Questions on a Binder for a Putative Gamma-Glutamylcyclotransferase

The target is a putative gamma-glutamylcyclotransferase from a Gammaproteobacteria bacterium.

Target sequence: MNLFVFGTLMVPRVMHAVCGFAAVAEPAVLDGHRRRRVRGEVYPGIVVSHGDRVDGMLYRGVTDRQLARLDVFEGEMYCRSVVEVDAGSSRVKAYVYLMAPEFIDALSDDDWSLDVFVTEGLAGFLAAYPGFDCTAAGHD

Starting binder sequence: MILRVRFIRKLSEEEKVRIRERILEIALLMDPEDAEEIVRKIFENLENSDEGTEFDIDVGDDERLFRRQKFIFERNLRRYMEFRRVEEEEQ

The predicted pose of the binder on its target:
Amino acid sequence: MNLFVFGTLMVPRVMHAVCGFAAVAEPAVLDGHRRRRVRGEVYPGIVVSHGDRVDGMLYRGVTDRQLARLDVFEGEMYCRSVVEVDAGSSRVKAYVYLMAPEFIDALSDDDWSLDVFVTEGLAGFLAAYPGFDCTAAGHD
Amino acid sequence: MILRVRFIRKLSEEEKVRIRERILEIALLMDPEDAEEIVRKIFENLENSDEGTEFDIDVGDDERLFRRQKFIFERNLRRYMEFRRVEEEEQ
Repeated sequence: MNLFVFGTLMVPRVMHAVCGFAAVAEPAVLDGHRRRRVRGEVYPGIVVSHGDRVDGMLYRGVTDRQLARLDVFEGEMYCRSVVEVDAGSSRVKAYVYLMAPEFIDALSDDDWSLDVFVTEGLAGFLAAYPGFDCTAAGHD
Repeated sequence: MILRVRFIRKLSEEEKVRIRERILEIALLMDPEDAEEIVRKIFENLENSDEGTEFDIDVGDDERLFRRQKFIFERNLRRYMEFRRVEEEEQ
């Protein structure tokens, strides 16, 4: 399964902590969507937004067990949906975690920055969420 | 360490079914020993889920486990209940 990521999961350490291991991500673009920071949080959400686009990354080969862990990690604020993304010269279908409709009001007007997250938010984020123990949990 | 849970609204029977299913799905992704107490305490208290009702879960002494449990269950049940850490400095 393909997964398009646009926020904290773009950081390999976060992706690993959530579901164990993922292949190297490829640059990808999601049209018709806008990324904003969740108010009071270090992580973002995206919503449908005509004319906008989101630069992110594509993971290929995500397993069902990894998706189950990702679903639990993302929780109720996000819904997993199917979209098309541009991955170089091709368009591919991928899962994406969009902001759930009942939580759209939690988005601020501020853009979210990967660089700011890595430098200022990542250490605290990983301390608050140490991840699943992938060796103990029977990680594939 | 104590995880305090508060129901933010009265739950319907359909909602209780959905909560039980979600909790079991979460537990399958964890070590059974780590999830056992939090699952048991939530199941016990669903029948008395009036708005504002609270109960406490003793998650033990592992700080890493406490943070994982709070993070995961909070993010998956935030429509129904709030989770907070009880600090022992009040006495």

All structures and all changes in binding described here are computed predictions, not measurements.

1. If p.Arg64Ala/Arg78Glu/Tyr80Trp were made in the parent (the best design so far, here the starting one), would binding to the target suffer? Yes, predicted binding would suffer, and the parent stays as it is. In the parent, Arg64 on the binder's third helix hydrogen-bonds through its side chain to the backbone of target Pro130. Arg78, in the loop that follows, uses its own backbone to bond target Glu76 and lies against Met77 and Phe103. Tyr80 only grazes Glu76. In the mutant, none of the three new residues is placed reliably by the model. Putting a negative Glu78 near the target's negative Glu76 may be part of the trouble, but with three substitutions made together the blame can't be assigned.

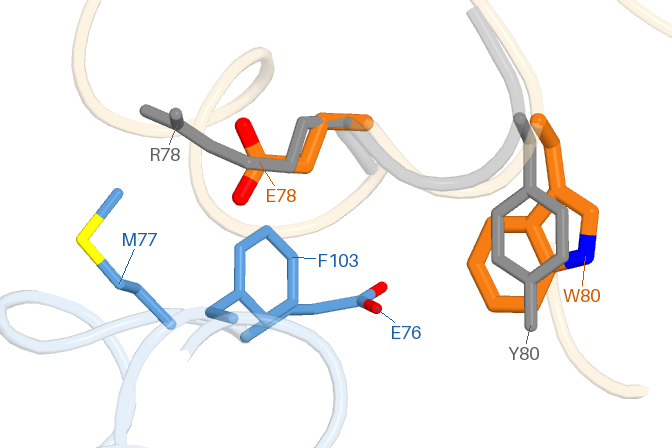
Close-up of p.Arg78Glu and p.Tyr80Trp with target residues Glu76, Met77 and Phe103; the old side chains are gray, the new ones orange and the target blue. Throughout, dashed lines are the polar contacts of just the one model drawn; the text goes by what most predictions agree on, which may be fewer bonds.

2. If we swap in the p.Leu29Val variant, does the binder hold onto the target any differently? Yes, it is predicted to hold on better, and this mutant becomes the parent. Residue 29 is on the binder's first helix, where Leu29 rests against target Ala68, Arg69 and Val72. The smaller Val29 keeps all three contacts and adds Phe132, which the neighboring Met30 now touches too. A likely reason is that a compact nonpolar side chain lets the two surfaces settle together more closely.

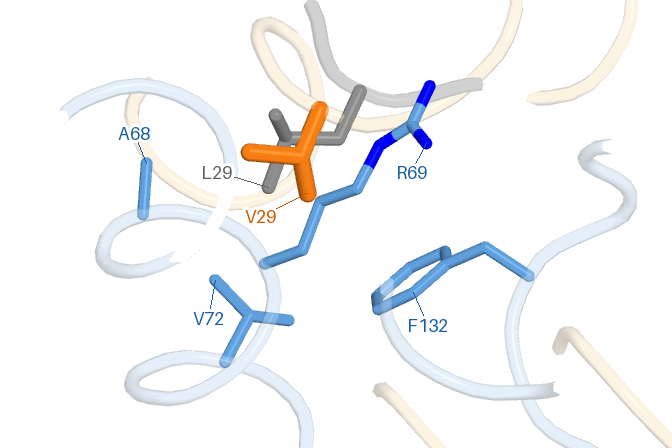
Close-up of p.Leu29Val with target residues Ala68, Arg69, Val72 and Phe132.

3. Could you please describe how the p.Leu65Val/Gln69Thr/Arg84Glu variant fares against the target compared with the parent? It is predicted to fare better, so all three substitutions are carried forward. Residues 65 and 69 are on the third helix and residue 84 is on a strand. None has a steady target contact before or after the change, and the only recorded difference is a loss: Met30 no longer touches Phe132. The contacts therefore don't explain the gain, and nothing shows which substitution matters.

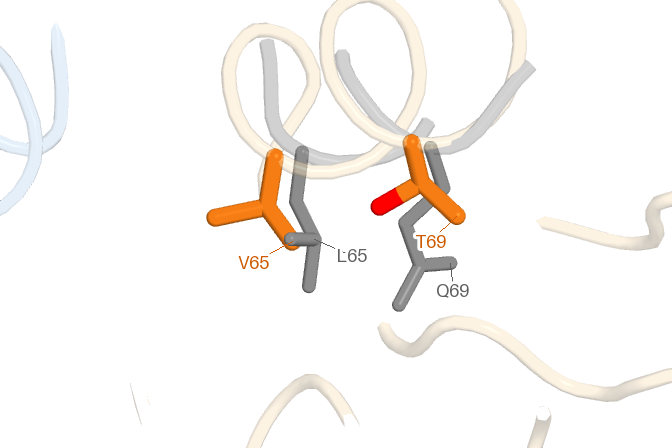
Close-up of p.Leu65Val and p.Gln69Thr, with no target residue close enough to be drawn.

4. If p.Glu25Ala/Leu28Ala/Arg64Asn were made, would binding to the target suffer? No, it is predicted to hold about steady, and the parent is kept. Glu25 and Leu28 are on the first helix; residue 25 grazes Val72 in both versions, and residue 28 has no steady contact in either. At position 64, Asn still lies against Pro130 but loses the side-chain hydrogen bond to that residue's backbone. Arg68 also comes away from Pro130. Since the prediction barely moves, the Arg64 bond may be worth little, unless another of the substitutions offsets its loss.

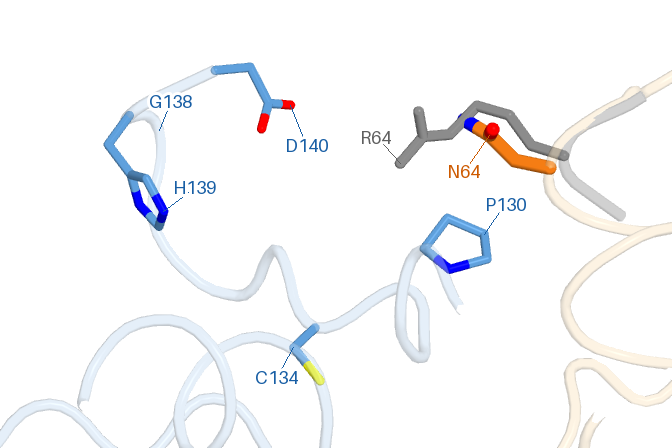
Close-up of p.Arg64Asn with target residues including Pro130, Cys134 and His139.

5. If we swap in the p.Asn76Leu variant, does the binder hold onto the target any differently? Yes, it is predicted to lose hold badly, and the parent stays. Asn76, near the end of the third helix, hydrogen-bonds through its side chain to the backbone of target Val72. Leu76 is similar in size but nonpolar, so it can't make that bond, and the model finds no dependable position for it. The lost polar contact is the probable cause.

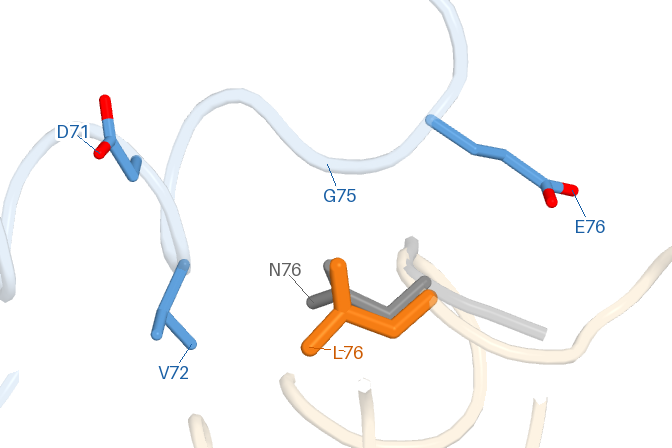
Close-up of p.Asn76Leu with target residues Asp71, Val72, Gly75 and Glu76.

6. Could you please describe how the p.Arg22Ala variant fares against the target compared with the parent? It is predicted to fare worse, and the parent is unchanged. Arg22, on the first helix, reaches the backbone of target Asp71 with a side-chain hydrogen bond. Ala22 is too short and nonpolar to replace it and touches nothing steadily. Val29 and Ile72 also lose their contact with Phe132, while Arg75 gains one with Tyr43. Losing the Arg22 bond is the simplest explanation.

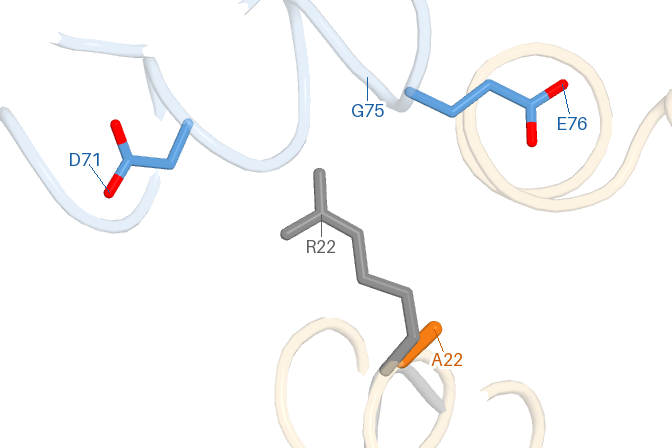
Close-up of p.Arg22Ala with target residues Asp71, Gly75 and Glu76.

7. If p.Arg75Phe/Arg78Lys/Tyr80Asn were made, would binding to the target suffer? Yes, predicted binding would suffer greatly, and the parent stays. The side chain of Arg75, on the third helix, hydrogen-bonds to the backbone of target Phe73 and Glu74, while its backbone pairs with that of Glu76. Arg78 also bonds Glu76 through its backbone, and Tyr80 grazes the same residue. None of the three replacements is placed reliably. Phe75 can't supply the side-chain hydrogen bonds, which probably hurts, but the separate effects can't be told apart.

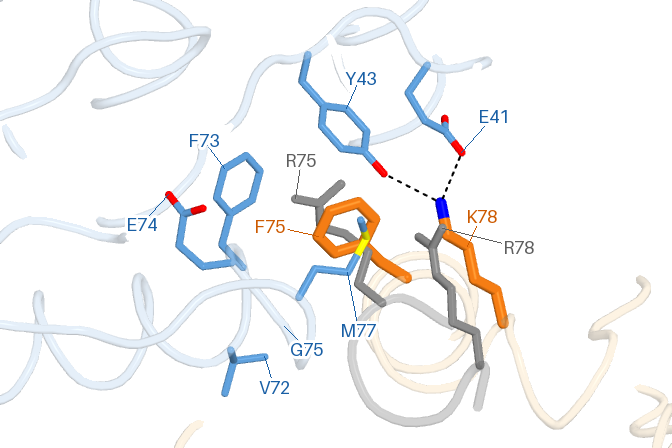
Close-up of p.Arg75Phe and p.Arg78Lys with target residues including Tyr43, Phe73, Glu74 and Met77.

8. If we swap in the p.Arg22Val/Glu25Ala/Arg67Phe variant, does the binder hold onto the target any differently? Yes, it is predicted to lose hold, and the parent is kept. Val22 drops the hydrogen bond to the backbone of Asp71, while residue 25 grazes Val72 as before. On the third helix, Arg67 bonds the backbone of target Ala127 through its side chain and lies against Pro130; Phe67 merely grazes Ala128. Two nonpolar side chains have replaced two that made hydrogen bonds, a plausible cause, though their shares can't be separated.

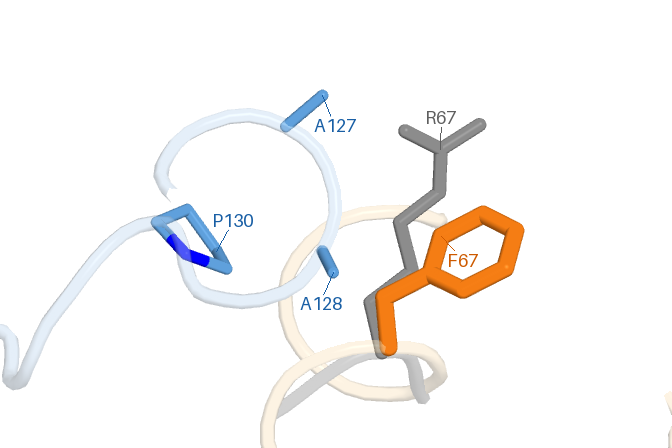
Close-up of p.Arg67Phe with target residues Ala127, Ala128 and Pro130.

9. Could you please describe how the p.Arg22Tyr variant fares against the target compared with the parent? It is predicted to fare worse, so Arg22 remains. Tyr22 is large and has a polar group, yet it doesn't recover the hydrogen bond to the backbone of Asp71 and makes only slight contact with Glu76. Size alone, it seems, doesn't make up for the bond that Arg22 provides.

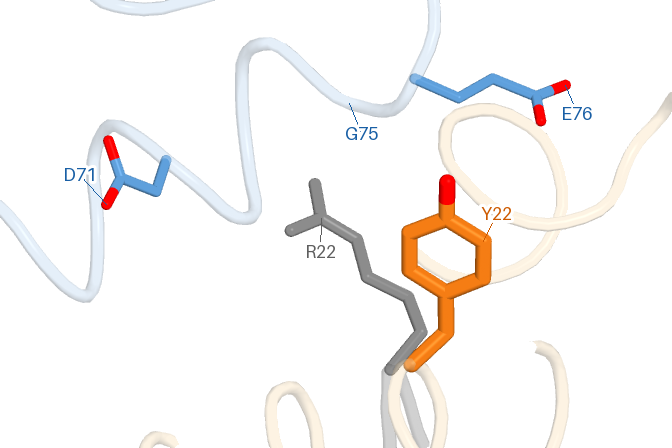
Close-up of p.Arg22Tyr with target residues Asp71, Gly75 and Glu76.

10. If p.Val29Phe were made, would binding to the target suffer? Yes, predicted binding would suffer greatly, and the parent stays. Phe29 touches the same four target residues as Val29: Ala68, Arg69, Val72 and Phe132. Elsewhere, Ile26 loses its contact with Val72, and Arg79 gains one with Glu102. The likely problem is bulk, with the larger ring pushing its neighbors out of place.

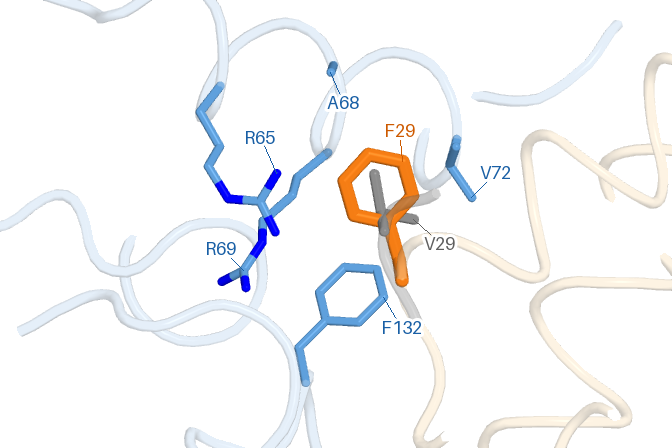
Close-up of p.Val29Phe with target residues including Ala68, Arg69, Val72 and Phe132.

11. If we swap in the p.Ala35Ser/Arg67Lys/Glu87Pro variant, does the binder hold onto the target any differently? Yes, it is predicted to hold on better, and all three substitutions join the parent. Residue 35, on the second helix, and residue 87, in a loop, have no steady target contact in either version. Lys67 keeps what Arg67 had: the side-chain hydrogen bond to the backbone of Ala127 and the contact with Pro130. Arg64 and Arg68 each gain a salt bridge with target Asp133, while Ile72 loses Tyr129. The new charge pairs may help, but no single substitution can be credited.

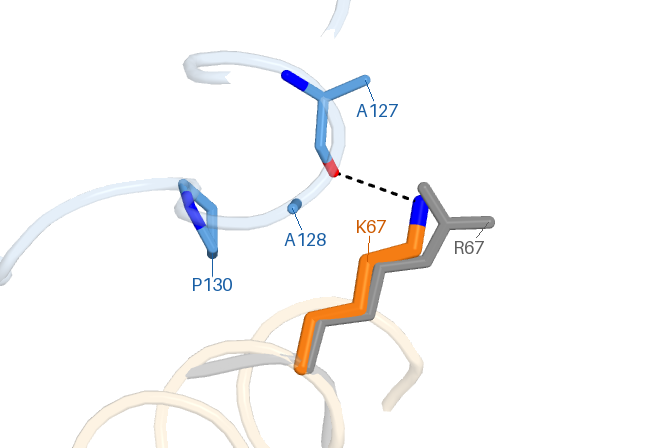
Close-up of p.Arg67Lys with target residues Ala127, Ala128 and Pro130.

12. Could you please describe how the p.Arg68Tyr variant fares against the target compared with the parent? It is predicted to fare better, and it becomes the parent. Arg68, on the third helix, touches Pro130 and Phe132, hydrogen-bonds to the backbone of Gly131 and pairs with Asp133. Tyr68 gives up the bond and the salt bridge but lies against Tyr129, Pro130, Gly131, Phe132 and Cys134. Ile72 loses Phe132. Broad aromatic contact with this largely nonpolar loop probably outweighs the polar contacts lost.

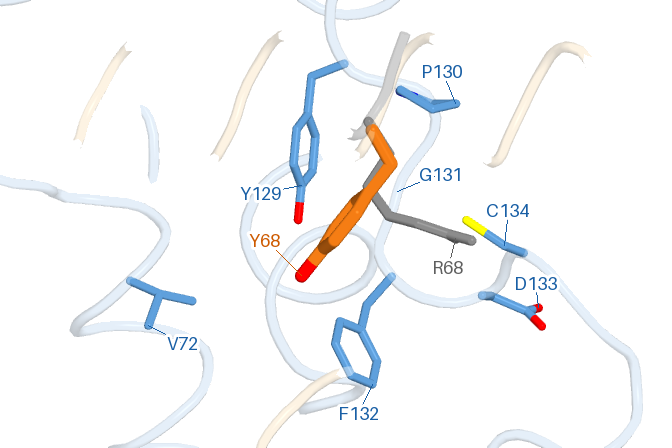
Close-up of p.Arg68Tyr with target residues including Tyr129, Pro130, Phe132 and Cys134.

13. If p.Arg85Glu were made, would binding to the target suffer? Yes, predicted binding would suffer greatly, and the parent stays. Residue 85 is on a strand and has no steady target contact as either Arg or Glu. The only recorded change is that Tyr68 loses Cys134, which seems too little to account for so large a drop. The contacts leave this result unexplained.

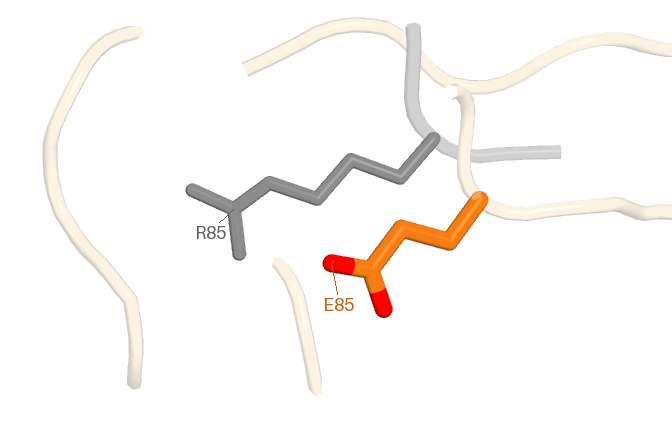
Close-up of p.Arg85Glu, with no target residue close enough to be drawn.

14. If we swap in the p.Arg64Asn/Tyr68Arg/Glu89Ser variant, does the binder hold onto the target any differently? Yes, it is predicted to lose hold, and the parent is kept. Asn64 keeps Pro130 but loses Cys134. Arg68 regains the hydrogen bond to the backbone of Gly131 and touches Pro130 and Phe132, but no longer Tyr129 or Cys134. Residue 89, in a loop, touches nothing steadily, and Arg78 gains contacts with Glu76 and Met77. The loss of aromatic contact at position 68 is a likely factor, though not an isolated one.

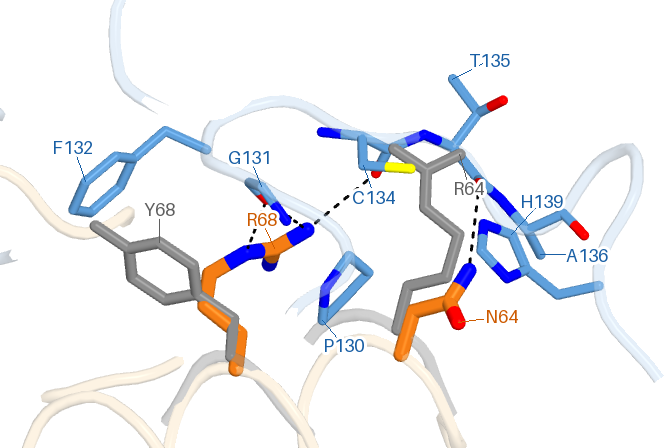
Close-up of p.Tyr68Arg and p.Arg64Asn with target residues including Pro130, Gly131, Phe132 and Cys134.

15. Could you please describe how the p.Ala27Gly/Ser49Pro/Tyr68Arg variant fares against the target compared with the parent? It is predicted to fare worse, and the parent is unchanged. Residue 27, on the first helix, and residue 49, in a loop, have no steady target contact before or after. Arg68 bonds the backbone of Gly131 and touches Phe132 and Asp133, but loses Tyr129, Pro130 and Cys134. Ile72 regains Phe132. The narrower contact at position 68 may explain the drop, although Gly27 or Pro49 could also contribute.

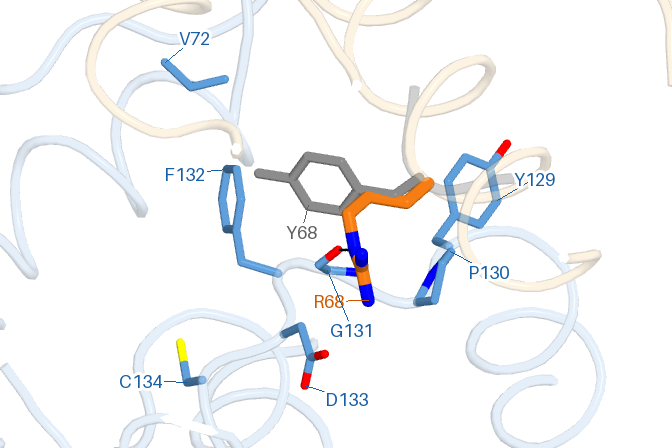
Close-up of p.Tyr68Arg with target residues including Tyr129, Pro130, Phe132 and Asp133.

16. If p.Asp34Glu/Tyr68Arg/Arg85Glu were made, would binding to the target suffer? Yes, predicted binding would suffer, and the parent stays. Residue 34, on the second helix, and residue 85 have no steady target contact in either version. Arg68 keeps Pro130, Gly131 and Phe132 and bonds the backbone of Gly131, but loses Tyr129 and Cys134; Ile72 again gains Phe132. Reduced contact at position 68 may matter, but p.Arg85Glu is also costly alone, so the causes remain mixed.

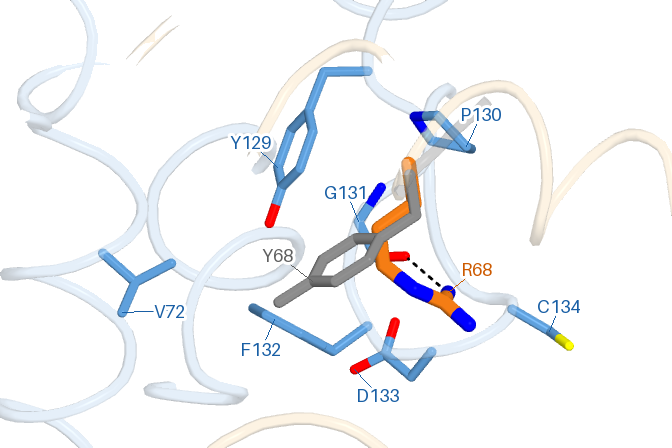
Close-up of p.Tyr68Arg with target residues including Tyr129, Pro130, Phe132 and Cys134.

The overall best is the mutant from question 12. It carries p.Leu29Val, p.Leu65Val/Gln69Thr/Arg84Glu, p.Ala35Ser/Arg67Lys/Glu87Pro and p.Arg68Tyr, and its predicted binding is far better than the starting design's.

Final binder sequence: MILRVRFIRKLSEEEKVRIRERILEIALVMDPEDSEEIVRKIFENLENSDEGTEFDIDVGDDERVFKYTKFIFERNLRRYMEFERVPEEEQ

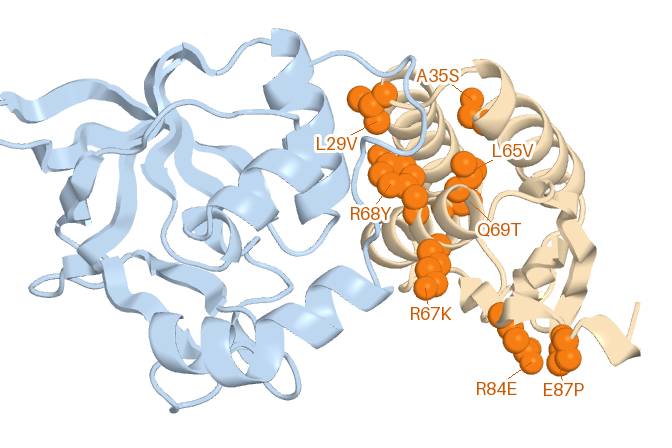
The whole final complex, with the target pale blue, the binder pale orange and the side chains that differ from the start shown as orange spheres.

What does this target want from a binder? The predictions favor two helices that combine compact nonpolar contacts with well-placed polar side chains. On the first helix, position 29 wants a small nonpolar residue against Ala68, Arg69 and Val72: Val does better than Leu, and Phe much worse. Position 22 wants Arg, whose bond to the backbone of Asp71 is lost with Ala, Val or Tyr.

On the third helix, position 76 wants Asn for the backbone of Val72, not a nonpolar Leu. Position 75 probably wants Arg, and position 67 a positive side chain, though the nonpolar replacements there were tried only in combination. Position 68 wants Tyr against the loop from Tyr129 to Cys134. Position 64 seems more tolerant. In the loop after this helix, changes at Arg78 appear only in losing combinations, so keeping it is the cautious choice. Arg85 is also best kept, even though its contacts don't show why.